The surface this binder covers has two parts: a helical stretch rich in hydrophobic side chains and, beside it, a β-strand. They belong to the target, a bacterial Roadblock/LC7 family protein.

Target sequence: MSLDKGLQKVMSEVPGCIACGYVDMVSGMNLGVKTVESHPAEVIELVAAATAEMFQGQTISMIERLFKKARGVKDDGSHFINEIIFTSGNLIHVMLRGKKHTEHALVVVCPTSTNLGMALSKARLVLESVENSL

The binder is a 70-residue minibinder that meets this surface with its own strands.

Starting sequence: RNEADIVLQFYVRVITPDGVRLFIIIKFFKDKQIDVDFTSVDKKGNVTPYDIVLHIDKDGNVKVDSMIKH

Backbone model:
């Protein structure tokens, strides 16, 4: 499924979804974005950089390092945290790292009233389908 | 800590390639303290909780204050 079609599917199938994006975390660029309101390009680019920081920043990297140390595993710098969910105000941010393209992330923003399990299930299917077409 | 001081709270769920399930709650506080509630469940169902405290120093670097295995 194409990226554009995949993002459209997320917007239509996740109730109240206000935004979704597909981010290249290495470049800090959005490869695709859908929103219910238009946004300046600078704001959209800041979201991409923030997503990269969430998955690859110092806090998550430290947690990954500490867990590897606790298990007696050598820290090879790899990331095993692939799904991050956080709330800010009345919104939930669902962020999924690619399985085929681990430098990519799908981001879905929806209300706190959203069924999180359904949102995750829809987002995972779209991510898988989009990655297979890339 | 007082939950009113939490700026951000993250929920992370992971299954490692070797089948260990991880449940992680990360709480960021106003004073740059970071609390991590990290629970692992092995294939046999043995639960190992960890309490980790980090902080962000004045230079923006993340430092480990403690890690306690229960």

All structures and outcomes here come from computational prediction, and none is measured. Each candidate is compared with the baseline, the best design up to that point.

We begin in the binder's first strand, with leucine in place of Phe10, whose ring rests against the target's Met54, Ile84 and Phe86. Predicted affinity rises, and Leu10 enters the baseline. Leucine keeps the same partners, so the gain probably reflects an easier fit for a smaller, more flexible hydrophobic group.

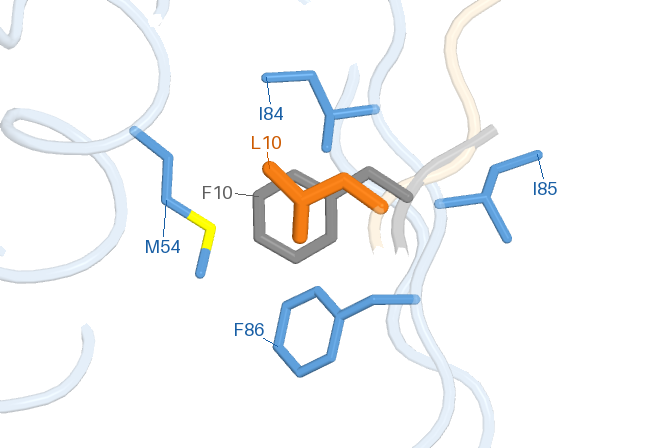
Leucine (orange) in place of Phe10 (gray), with target residues Met54, Ile84, Ile85 and Phe86 in blue. Here and below, any dashes link polar atoms that lie close in one sampled model; the text counts only contacts that most of the models share.

Next comes isoleucine in place of that Leu10, which touches target Met54, Ile84 and Phe86. The swap is predicted to impair binding. Isoleucine misses Ile84, and the binder's Tyr11 stops packing against target Ile85. The two side chains are isomers, so shape is the likely cause: isoleucine branches closer to the backbone.

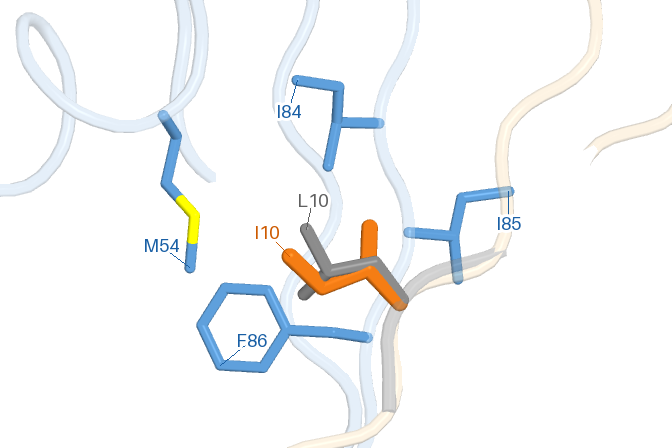
Isoleucine in place of Leu10, beside target Met54, Ile84, Ile85 and Phe86.

In the fifth strand, consider leucine in place of Val62, which lies against target Gln58 and Met62 and hydrogen-bonds to Gln58 through its backbone. Predicted affinity falls. Leucine retains the packing, but the backbone bonds from binder positions 60 and 62 to Gln58 disappear, as does binder Leu54's contact with Met62. The longer side chain may push this edge of the binder away.

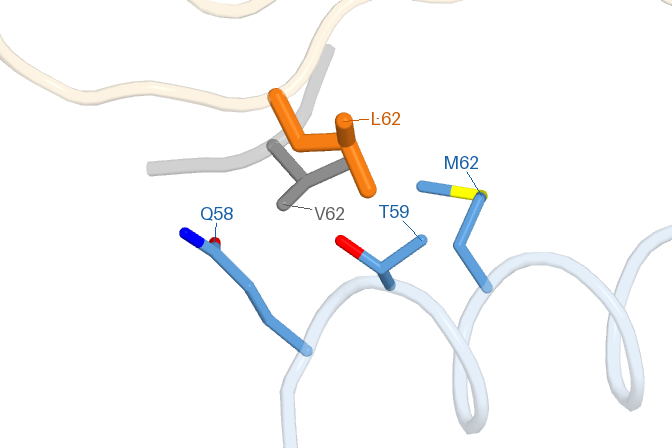
Leucine in place of Val62, with target Gln58, Thr59 and Met62.

Further along that strand, a candidate has tyrosine in place of Met67, a neighbor of target Leu66. This is predicted to be deleterious. Tyrosine leaves Leu66 and only grazes target Ala70, although binder Thr16 gains contact with target Phe67. A rigid ring presumably follows the helix less well than flexible methionine.

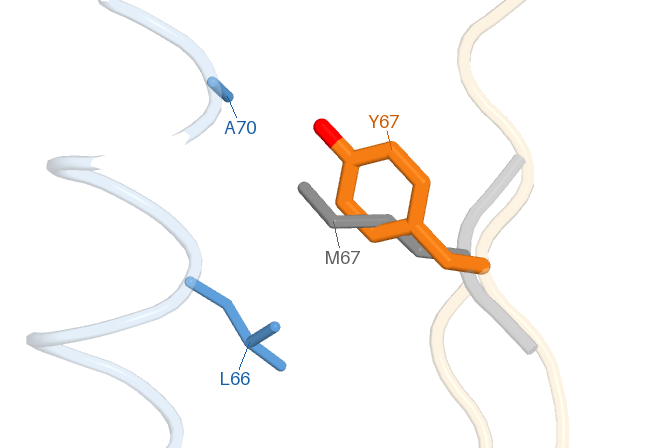
Tyrosine in place of Met67, near target Leu66 and Ala70.

The fourth strand receives glutamate in place of Ile52, which also leans on target Leu66. Predicted affinity falls sharply. The binder cannot be placed reliably, so its new contacts are unknown, but burying a charge against a hydrophobic helix is a plausible penalty.

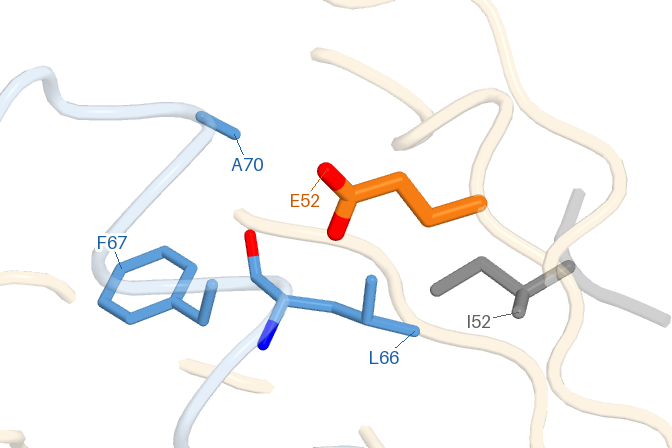
Glutamate in place of Ile52, laid onto the baseline's pose beside target Leu66, Phe67 and Ala70.

Back in the first strand, take phenylalanine in place of Val14, which sits against Phe80 and Ile81 in a target loop. The change is predicted to impair binding. The ring reaches only Phe80, and binder Leu22 loses its own contact with that residue, suggesting there is little room here for added bulk.

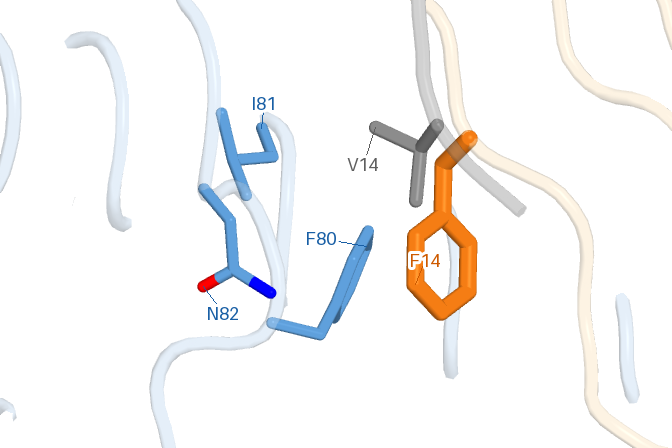
Phenylalanine in place of Val14, with target Phe80, Ile81 and Asn82.

Another candidate carries glutamine in place of Asn61, a fifth-strand residue that just brushes target Gln58. It is predicted to be neutral, and the baseline stands. Glutamine is equally marginal to the interface, and a new contact elsewhere, between binder Val12 and target Ile84, brings no evident benefit.

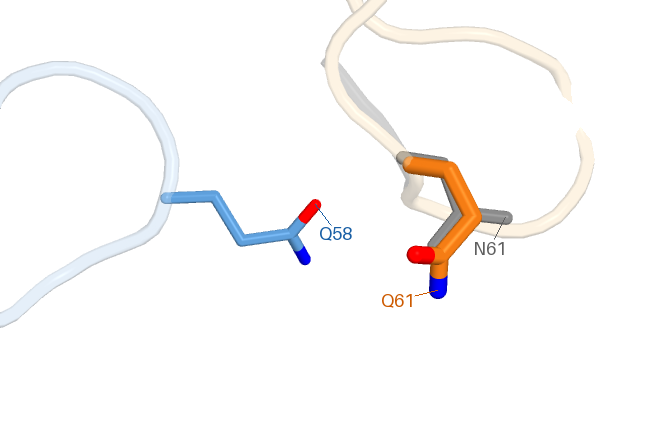
Glutamine in place of Asn61, beside target Gln58.

In a binder loop, we put glutamine in place of Asp18, which forms a salt bridge with target Arg71. Predicted affinity drops. Glutamine finds no stable partner, so the negative charge appears to be what ties this loop to the target.

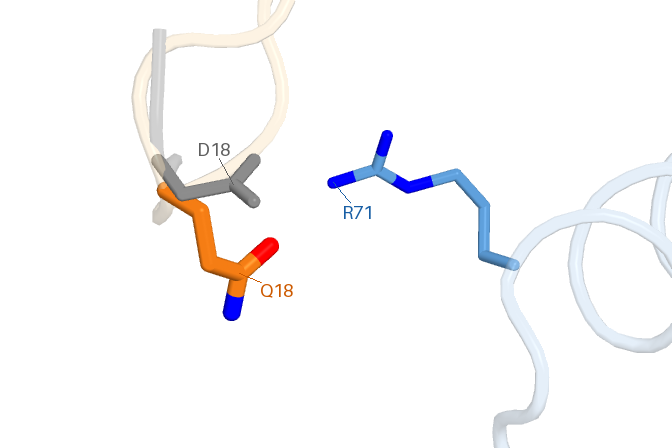
Glutamine in place of Asp18, with target Arg71.

Now consider asparagine in place of Arg13, a first-strand residue whose positive charge lies near that of target Arg124. Predicted affinity is essentially unchanged, so arginine stays. Asparagine lightly touches target Glu83, and binder Thr16 picks up target Phe67. The repulsion may simply be weak, as it often is between charges exposed to water.

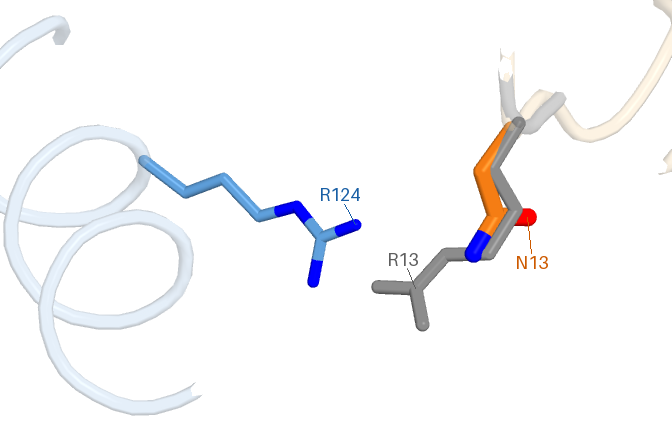
Asparagine in place of Arg13, with target Arg124.

We return to the fifth strand for tyrosine in place of Asn61, at the fringe of target Gln58. The predicted effect is neutral. Even this large ring only skims Gln58, consistent with a position that contributes little through its side chain.

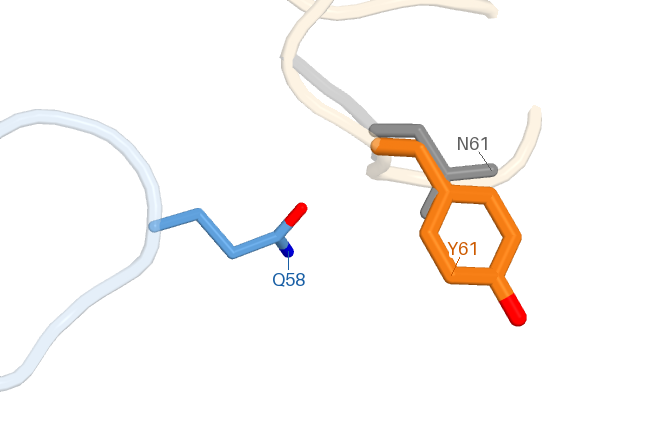
Tyrosine in place of Asn61, beside target Gln58.

The next swap sets phenylalanine in place of Leu54, which meets target Met62 from the fourth strand. It is predicted to be strongly deleterious. No dependable arrangement of the complex emerges, so contacts cannot explain the result, though the ring may be too large for the space beside the helix.

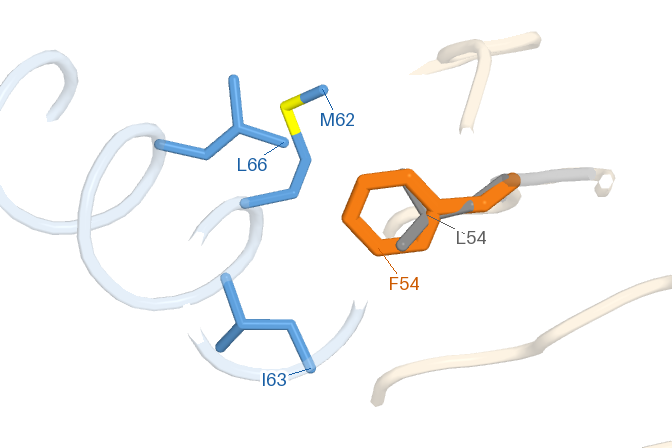
Phenylalanine in place of Leu54, superimposed on the baseline's pose with target Met62, Ile63 and Leu66.

In the third strand, a candidate has tyrosine in place of Ile34, which rests on target Thr59. Predicted affinity falls steeply. Again the binder's position is too uncertain to read contacts from. One possibility is that a long aromatic group cannot fit where compact isoleucine does.

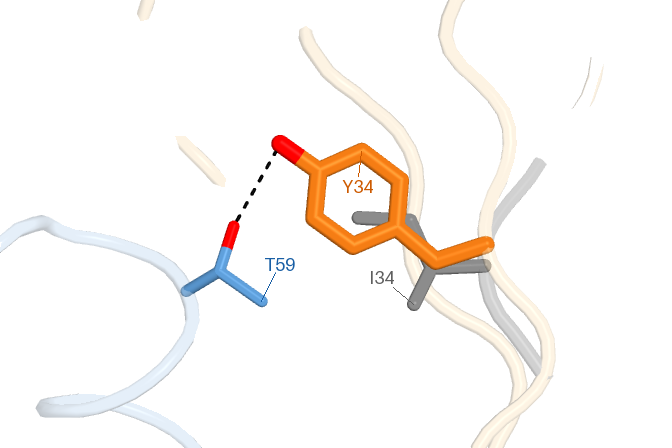
Tyrosine in place of Ile34, overlaid on the baseline's pose near target Thr59.

On the same strand, take leucine in place of Phe38, whose ring spans target Ile63 and Phe67. This is predicted to improve binding greatly, and Leu38 joins Leu10 in the baseline. Leucine keeps only Phe67, but binder Ser40 and Tyr50 now gather around that ring too, and binder Val12 reaches target Ile84. Meanwhile binder Val14 parts from target Ile81, binder Ile52 parts from target Leu66, and binder Arg13 is no longer near target Arg124. Such widespread changes suggest that removing bulk lets the whole sheet settle differently.

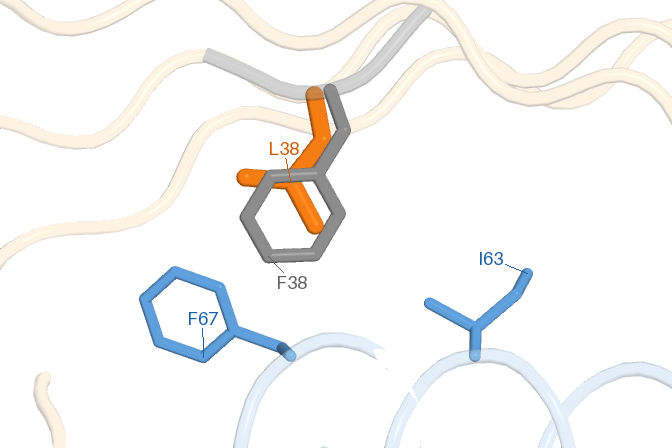
Leucine in place of Phe38, with target Ile63 and Phe67.

On this baseline we try glycine in place of Val14, whose remaining packing partner is target Phe80. Predicted affinity rises by a wide margin, and Gly14 is carried forward. Glycine itself scarcely meets target Phe80, Ile81 and Asn82. However, binder Arg13 gains backbone hydrogen bonds to the backbone of target Asn82 and Glu83, and binder Val12 gains target Ile60. Packing is lost between binder Tyr11 and target Ile85, and between binder Tyr50 and target Ala70. Removing the side chain probably lets the strands approach and pair further, which also fits the loss with phenylalanine here.

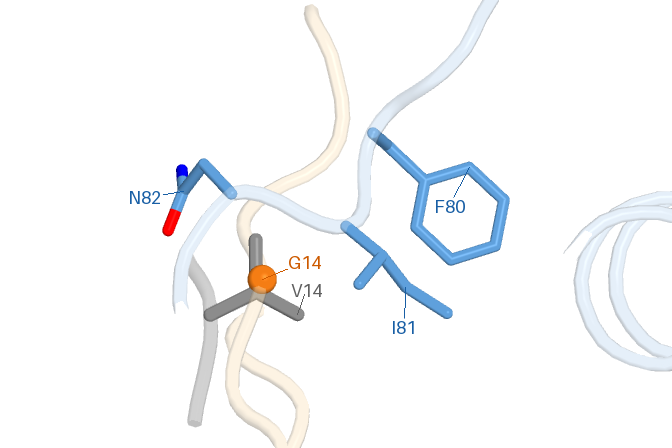
Glycine in place of Val14, with target Phe80, Ile81 and Asn82.

Another swap places aspartate in place of Lys58, a loop residue with no lasting target contact. Predicted affinity holds level, and lysine is kept. Aspartate has no partner either, so the reversed charge is probably too remote to matter.

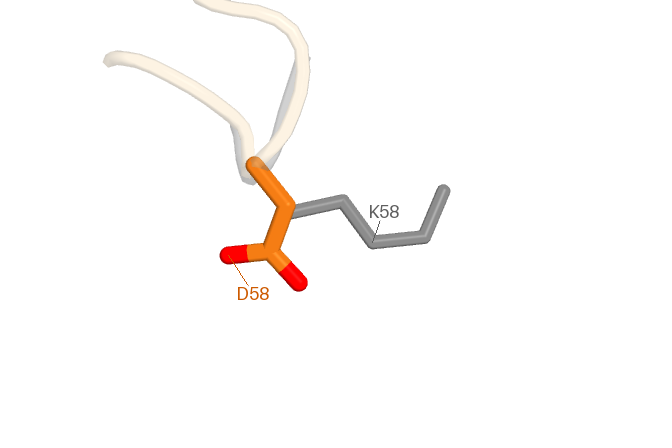
Aspartate in place of Lys58, with no target residue close enough to draw.

In the second strand, consider tyrosine in place of Phe28, which lies against target Thr59. The swap is predicted to be neutral and is not retained. Tyrosine preserves the packing and adds a hydrogen bond to Thr59, which may only repay the bonds to water that its hydroxyl gives up.

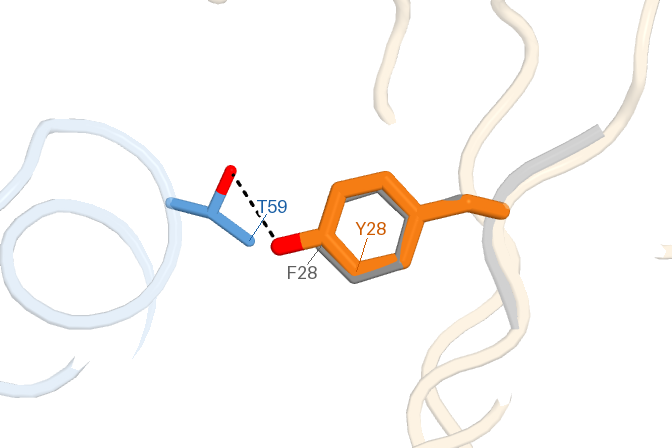
Tyrosine in place of Phe28, beside target Thr59.

The best design overall has leucine in place of Phe10, glycine in place of Val14 and leucine in place of Phe38. Its predicted binding is far better than that of the start, and its interface is modelled with confidence.

Final sequence: RNEADIVLQLYVRGITPDGVRLFIIIKFFKDKQIDVDLTSVDKKGNVTPYDIVLHIDKDGNVKVDSMIKH

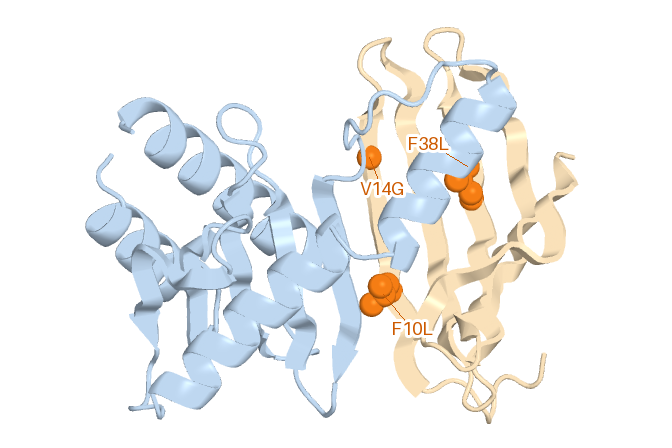
The whole final complex, with the target pale blue, the binder pale orange and the side chains that differ from the start as orange spheres.

Against this target, the predictions favor a first strand that pairs closely with the target's backbone: binder Tyr11 with Ile85, Arg13 with Asn82 and Glu83, and Ile15 with Phe80. Glycine is the best of the residues tried at binder position 14, and leucine the best at position 10, where it faces target Ile84 and Phe86.

Over the helical surface, they favor aliphatic side chains of modest size: binder Ile34 on target Thr59, Leu38 on Phe67, Leu54 and Val62 on Met62, and flexible Met67 on Leu66. They also favor a negative charge at binder position 18, opposite target Arg71, and intact backbone bonds to target Gln58.

The changes to avoid are aromatic rings at binder positions 14, 34, 38, 54 and 67, isoleucine at 10, leucine at 62 and glutamate at 52. The swaps tried at 13, 28, 58 and 61 make little predicted difference. On this surface, leaving room for the two proteins to come together appears to count for more than adding hydrophobic bulk.